The surface this nanobody covered was mostly helical, with a short loop running through it. It mixed hydrophobic side chains with polar and charged ones, including a row of arginines along one helix. It belonged to a UVR domain-containing protein from Halobacteriales. Every structure here was computed, and every outcome was inferred from those models rather than measured.

The target sequence was: MARDYPKEAPAGVPPEDRERARELQHELVVLKARLESATFDQQEAYRRAIRDRREELRSLVETDT

The starting nanobody was: QVQLVESGGGLVQPGGSLRLSCAASGSTSGILLIGWYRQAPGEQRESVASMTSGGKTSYADSVKGRFTISRDNAKNTVALQMNSLKPEDTAVYYCHAFALVGSVWDDYWGQGTQVTVSS

Modelled complex:
């Protein structure tokens, strides 16, 4: 059925960043699906995009690793 | 952490065959893409073949029809069947995985296995 789109930001994201965090989560879902169906030539670009979005999302979370 | 270990490299004559194997261990459930790269001395590492978690395969034009990537029943091992080998296939072959481990997507690499095609 239809893809779930997160309505809630990840835990630990300040209120001012929650809309951006939800956007990043959605983009990651889309990018993962694109990578799984990508031709060989497209794969590196999708991997980079996934890493960049995950890194930005992590930077919005206040909890240290 | 994902650990990748290649095996099956060696010396072979032109027109011969080799089968490379890559054993994956550690946090392997998050692997989205696994495959093979190769690097000849003084050259940049180049993509050879890949397989997605859904089983879709992709190949470099230079190896299409000669190389076949496959996954065995354990799903922790990926193989590269290399037929009709040419001297230009000489390189170190690396297993590669793109995986989510914890909350981080990253690339993981093996140590490499040497393939030499020479008469």
């Amino acid at each position: 059925m239809a893809r779930d789109y997160p309505k809630e930001a990840p835990a630990g994201v300040p209120p001012e960043d929650r809309e951006r965090a939800r956007e990043l989560q959605h983009e990651l879902v889309v990018l993962k699906a694109r990578l799984e169906s990508a031709t060989f030539d497209q794969q590196e670009a999708y991997r980079r995009a996934i890493r960049d979005r995950r890194e930005e999302l992590r930077s919005l979370v206040e909890t240290d690793t | 952490q994902v650990q990748l270990v290649e095996s099956g490299g060696g010396l072979v004559q032109p027109g011969g065959s080799l089968r490379l194997s890559c054993a994956a261990s550690g946090s392997t459930s998050g692997i989205l893409l696994i495959g093979w790269y190769r690097q000849a001395p003084g050259e940049q590492r180049e993509s050879v073949a890949s397989m997605t978690s859904g089983g879709k395969t992709s190949y470099a034009d230079s190896v299409k029809g000669r190389f076949t990537i496959s996954r065995d029943n354990a799903k922790n091992t990926v193989a590269l069947q290399m037929n009709s080998l040419k001297p230009e296939d000489t390189a170190v072959y690396y297993c590669h995985a793109f995986a989510l481990v914890g909350s981080v997507w990253d690339d993981y690499w093996g140590q490499g296995t040497q393939v030499t095609v020479s008469s």

Residues are numbered sequentially along each chain, without an antibody numbering scheme. Each trial was built on the best design so far and compared with it.

The first trial, p.His96Ile, weakened predicted binding. His96, at the base of the binder's CDR3, had rested against target Arg47, and with isoleucine there the nanobody could not be placed reliably. A flat, polar ring may suit the arginine better than a branched hydrocarbon does. The starting design was retained.

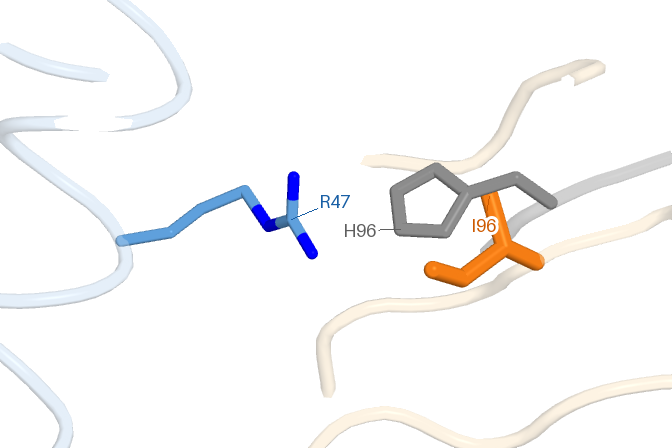
The p.His96Ile site is shown with the old side chain in gray, the new one in orange and target Arg47 in blue. Only one of the repeated predictions is pictured each time, with dashes for its possible hydrogen bonds; the text follows the consensus of the predictions, so the two can differ.

Predicted binding was also weaker with p.Ser103Tyr. This CDR3 serine had hydrogen-bonded to target Arg54 through its backbone, and the variant had no dependable binding mode. Tyrosine offers the same backbone atoms, so its bulk may have disturbed the loop that presented them. Serine stayed.

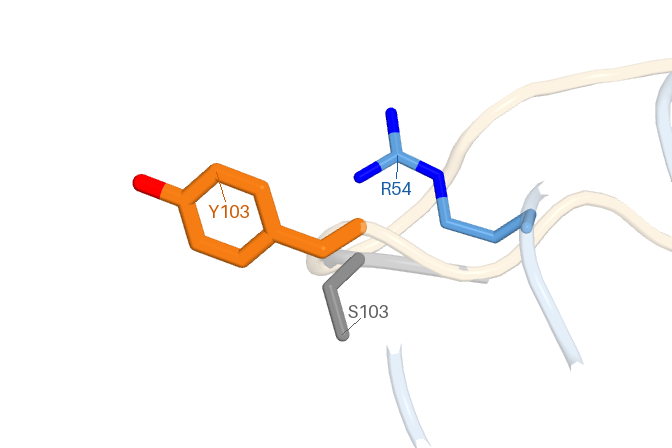
The p.Ser103Tyr variant is laid onto the earlier design's pose, beside target Arg54.

With p.Ser58Gln, predicted binding became stronger. In CDR2, Ser58 had simply touched target Phe40. Glutamine kept that contact, added one with target Thr39 and hydrogen-bonded to the backbone of target Ala38, while binder Lys56 lost its own bond to that backbone. The longer side chain with its amide tip seemed well matched to the target's loop, and this became the best design so far.

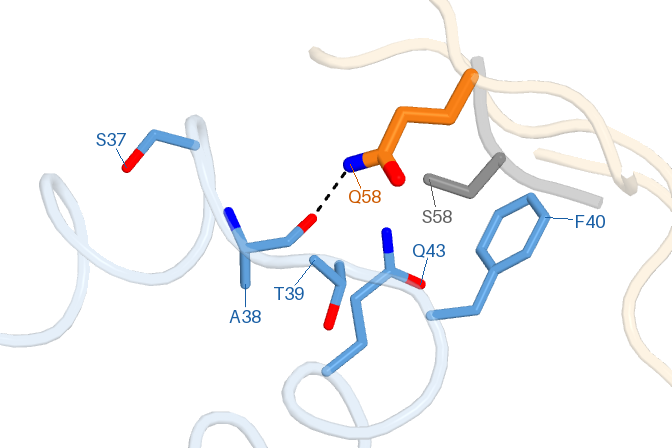
The p.Ser58Gln site is shown with target Ser37, Ala38, Thr39, Phe40 and Gln43.

The pair p.Gln58Phe/p.Trp105Met made predicted binding much weaker and was dropped. Phe58 lay against target Ala38, Thr39, Phe40 and Gln43, but its ring could not supply glutamine's hydrogen bond. In CDR3, Met105 kept tryptophan's contacts with target Ile50 and Arg54 and lost those with Lys32 and Arg51. Binder Leu32 and Phe98 also came away from target Leu35, and binder Ser103 lost a hydrogen bond to target Arg58. Either mutation, or both, could have been responsible.

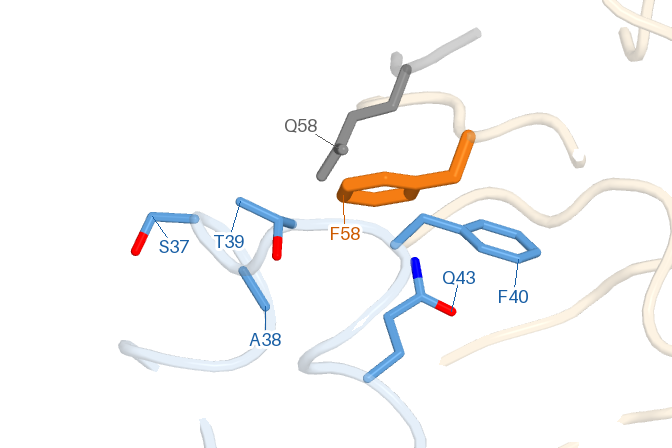
The p.Gln58Phe mutation is shown with target Ser37 through Phe40 and Gln43.

Next, p.Val104Thr left predicted binding about the same. Val104 in CDR3 had leaned on target Arg58, which the similarly sized but more polar threonine only grazed. That contact apparently mattered little, and valine remained.

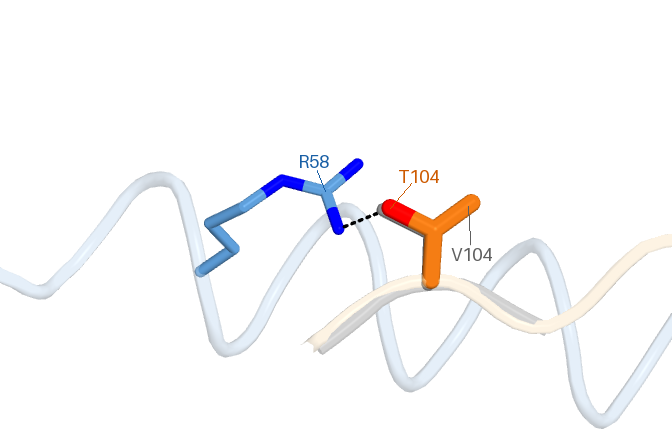
The p.Val104Thr site is shown beside target Arg58.

The p.Ser50Ile mutation gave weaker predicted binding. Ser50 in CDR2 had touched target Phe40 and hydrogen-bonded to target Gln43. Isoleucine preserved only the Phe40 contact, and although binder Leu33 now reached target Leu35, the change was not kept. A small hydroxyl that partnered the glutamine's amide was probably worth more than extra hydrophobic surface.

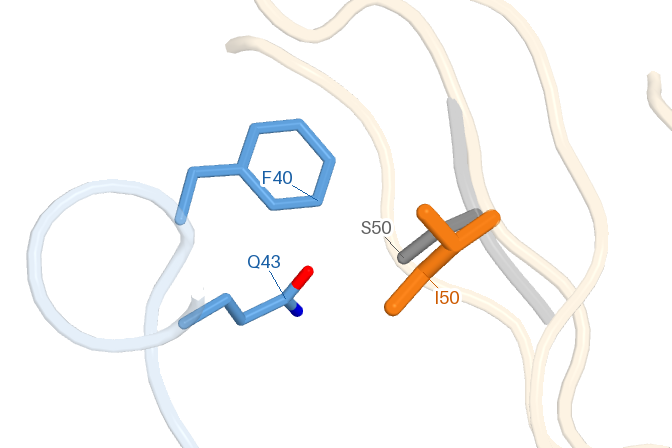
Target Phe40 and Gln43 are drawn around p.Ser50Ile.

After p.Leu100Ile/p.Asp107Glu, both in CDR3, predicted binding was much weaker. Leu100 had only brushed target Arg54, whereas Asp107 had formed salt bridges with target Arg47 and Arg51. The variant yielded no trustworthy pose and was set aside. Glutamate keeps the charge but carries it farther out, which might have spoiled the salt bridges, though the trial did not separate this from the change at position 100.

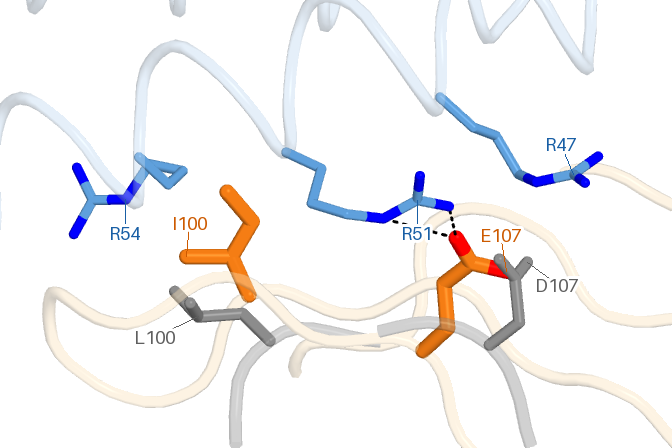
The p.Leu100Ile/p.Asp107Glu pair is shown with target Arg47, Arg51 and Arg54.

The combination p.Ile34Val/p.Lys56His strengthened predicted binding. Position 34 in CDR1 made no consistent target contact with either side chain. In CDR2, Lys56 had by now only skimmed target Glu36 and Ser37, and histidine settled against Glu36. Binder Phe98 meanwhile lost touch with target Leu35. The compact ring may have fitted better than a flexible lysine, or valine may have adjusted the nanobody's own packing. Neither was tested alone, and both were carried forward.

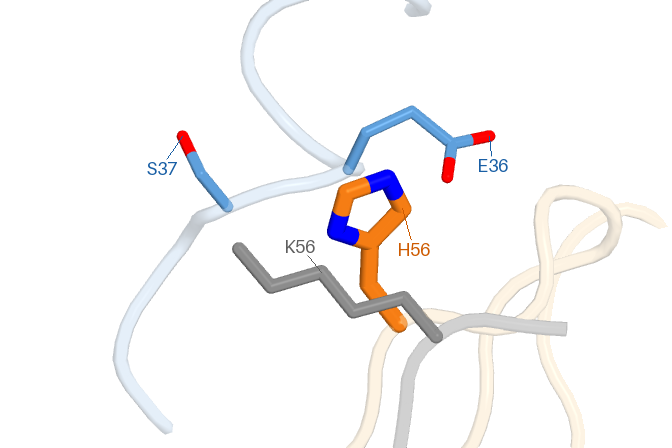
The p.Lys56His mutation is shown with target Glu36 and Ser37.

Predicted binding hardly moved with p.Ser53Lys, which was not adopted. Serine and lysine alike made only glancing contact with target Glu36 from this CDR2 position. Placing a positive charge near the glutamate was not enough to produce a salt bridge.

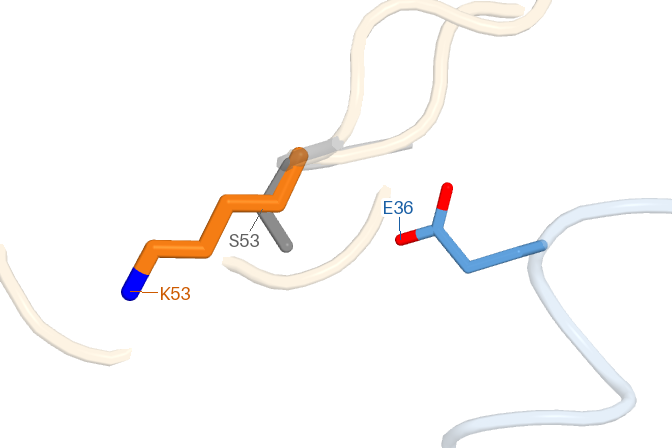
The p.Ser53Lys site is shown beside target Glu36.

The double mutation p.Ser53Lys/p.Gly54Ser likewise made no appreciable difference to predicted binding. Lys53 had no lasting contact this time, while Ser54 hydrogen-bonded to target Glu36, as the glycine backbone had done. Preserving a bond there may explain the tolerance. The best design so far stood.

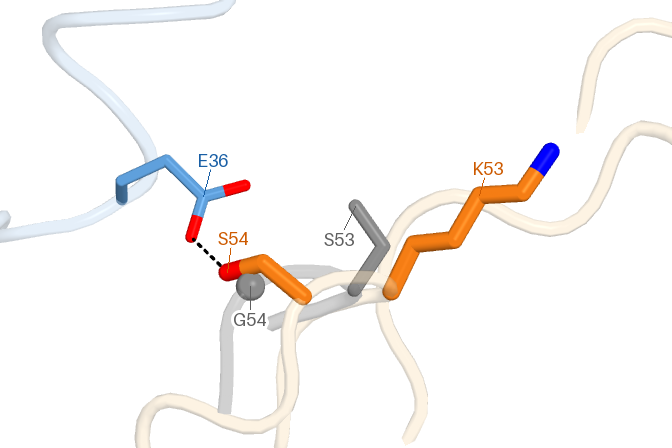
The p.Ser53Lys/p.Gly54Ser pair is shown with target Glu36.

With p.Tyr59Lys, predicted binding was essentially unchanged. Both residues sat at the fringe of target Phe40, suggesting that this CDR2 position gained little from an aromatic ring. Tyrosine was kept.

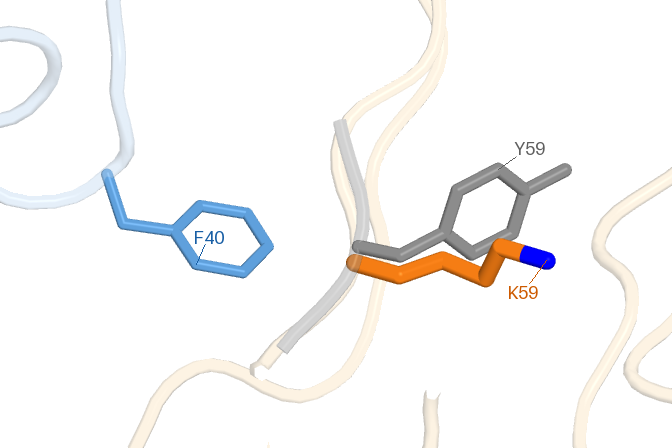
Target Phe40 is drawn next to p.Tyr59Lys.

Predicted binding became far weaker with p.Asp107Tyr. The mutation removed the binder carboxylate that had paired with target Arg47 and Arg51, and no reliable complex emerged. Lost charge complementarity and added bulk were both plausible causes. Unlike the earlier paired change, this trial showed that position 107 was sensitive in its own right, and aspartate stayed.

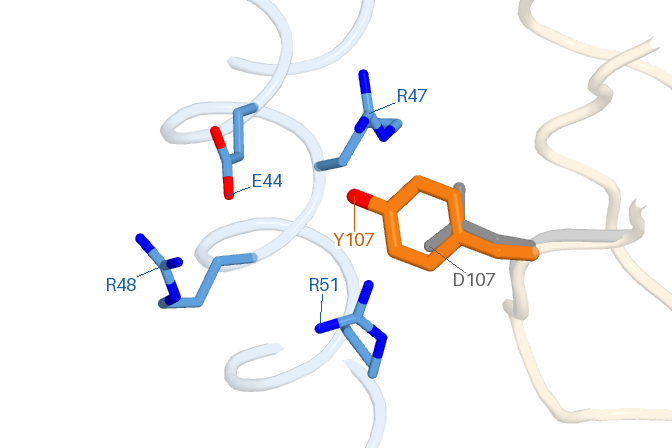
The p.Asp107Tyr variant is laid onto the earlier design's pose, with target Glu44, Arg47, Arg48 and Arg51.

The p.Phe98Val mutation weakened predicted binding sharply and was discarded. The CDR3 phenylalanine had lain against target Arg47 and Ile50, and with valine the nanobody's placement became uncertain. A broad ring can cover both an arginine and an aliphatic neighbour, and valine, although hydrophobic, was probably too short to do so.

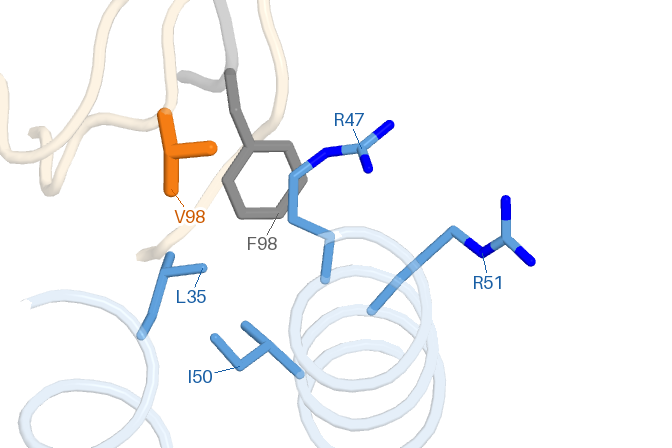
The p.Phe98Val site is shown with target Leu35, Arg47, Ile50 and Arg51.

In CDR1, p.Leu33Ala also gave much weaker predicted binding. Leu33 had nestled against target Gln43, and the alanine variant had no well-defined pose. Trimming the side chain may have left a gap in the interface, so the leucine, which was retained, seemed more important than its modest contact implied.

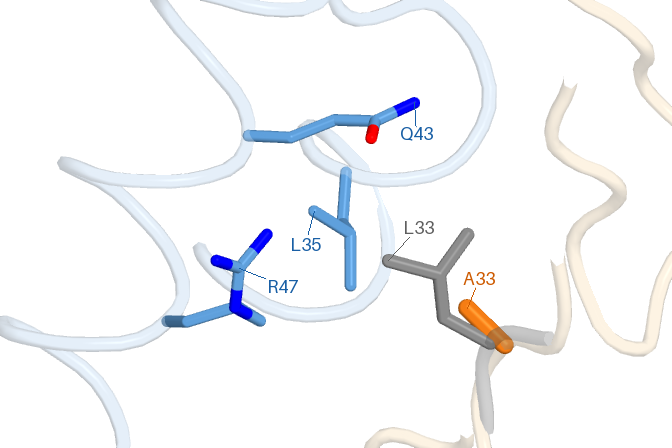
The p.Leu33Ala variant is laid onto the earlier design's pose, with target Leu35, Gln43 and Arg47.

At the same position, p.Leu33Asp made predicted binding far weaker too. Where leucine had met target Gln43, there was again no credible arrangement to inspect. Aspartate is branched like leucine but shorter and charged, and it is costly to strip of water. Together with the alanine result, this suggested a need for hydrophobic bulk, and Leu33 remained.

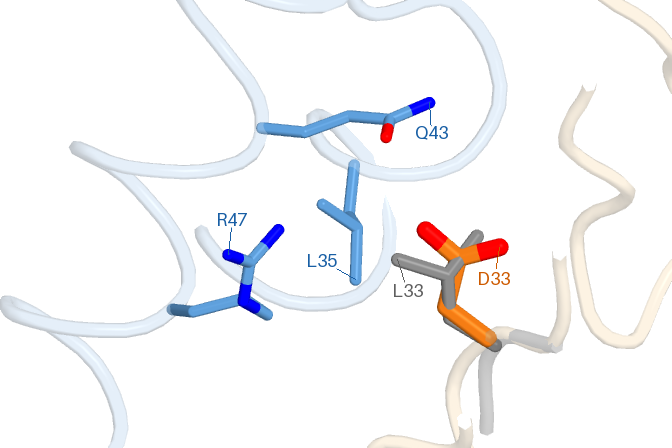
The p.Leu33Asp variant is superposed on the earlier design's pose, near target Leu35, Gln43 and Arg47.

The p.Tyr59Ala trial left predicted binding about level and was not carried forward. Alanine, like tyrosine and lysine, made only marginal contact with target Phe40. Such different side chains performing alike suggested that binder position 59 contributed little.

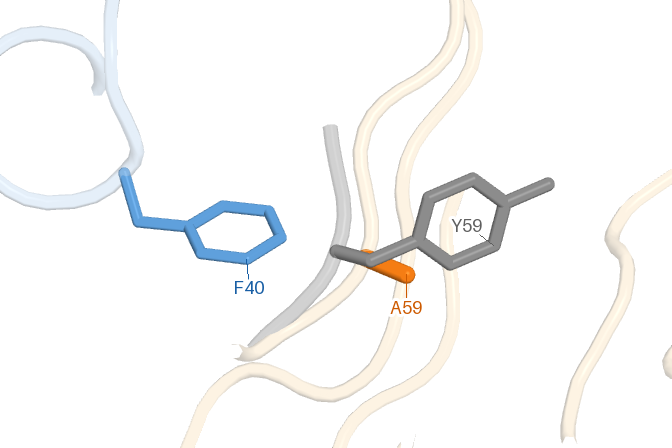
The p.Tyr59Ala site is shown beside target Phe40.

Predicted binding was stronger with p.Thr28Ile, which joined the best design so far. Neither threonine nor isoleucine at this CDR1 position made a persistent target contact. Elsewhere, binder Gln58 gained a hydrogen bond to the backbone of target Phe40, while binder His56 and Trp105 lost their contacts with target Glu36 and Arg51, respectively. An indirect shift in the pose was possible, but the contacts did not explain the gain.

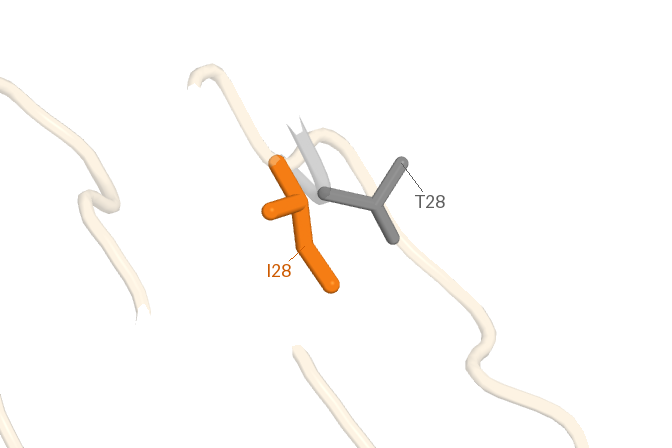
The p.Thr28Ile site is shown with the old binder laid onto the new pose and no target residue near enough to draw.

Combining p.Ser53Lys/p.Val104Thr produced no real change in predicted binding. Binder Ser53 had by then acquired a hydrogen bond to target Glu36, and lysine made one through its backbone. Binder Thr104 exchanged valine's contact with target Arg58 for faint ones with Glu55 and Arg58. The result matched each mutation's earlier behaviour alone, and neither was kept.

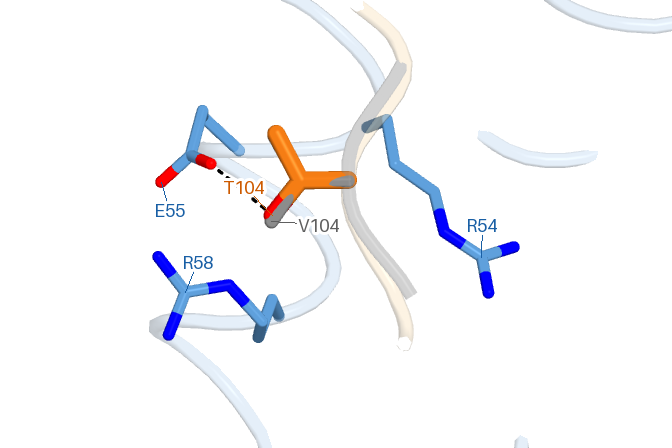
The p.Val104Thr mutation is shown with target Arg54, Glu55 and Arg58.

The best design overall carried p.Thr28Ile/p.Ile34Val/p.Lys56His/p.Ser58Gln. Its predicted binding was much stronger than that of the starting nanobody, and its interface was modelled with confidence.

Its sequence was: QVQLVESGGGLVQPGGSLRLSCAASGSISGILLVGWYRQAPGEQRESVASMTSGGHTQYADSVKGRFTISRDNAKNTVALQMNSLKPEDTAVYYCHAFALVGSVWDDYWGQGTQVTVSS

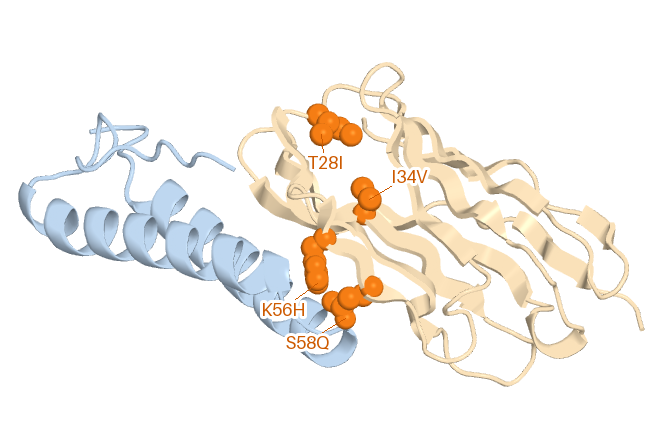
The whole final complex is shown with the target in pale blue, the binder in pale orange and the side chains that differ from the start as orange spheres.

Along the target's arginine-rich helix, the predictions favored a binder that combined acidic side chains with flat rings. Binder Asp107 formed salt bridges with target Arg47 and Arg51, and binder Asp106 joined it at Arg51 in the final model. Binder His96 and Phe98 lay against target Arg47, with Phe98 also covering target Ile50. Binder Trp105 spanned target Lys32, Ile50 and Arg54, although its contribution was never isolated, and the small Ser103 offered its backbone to target Arg54.

Around the target's loop and the neighbouring helical turns, the predictions favored hydrophobic bulk at binder position 33, where leucine met target Leu35 and Gln43, together with well-placed polar groups. These were binder Ser50, bonding to target Gln43, and binder Gln58, reaching the backbone of target Ala38 and Phe40. Binder residues 52 to 54 supplied hydrogen bonds to target Glu36. The binder's Ile28 and its Val34 and His56 pair were also favored, without a clear explanation in the final contacts, while positions 53, 54, 59 and 104 tolerated the substitutions tried.

The changes to avoid in the binder, as far as the predictions went, were shrinking or charging Leu33, replacing Ser50, His96 or Phe98 with branched aliphatic residues, and putting a bulky tyrosine at 103 or 107. The pairs p.Gln58Phe/p.Trp105Met and p.Leu100Ile/p.Asp107Glu were also strongly disfavored, however conservative the latter looked in sequence.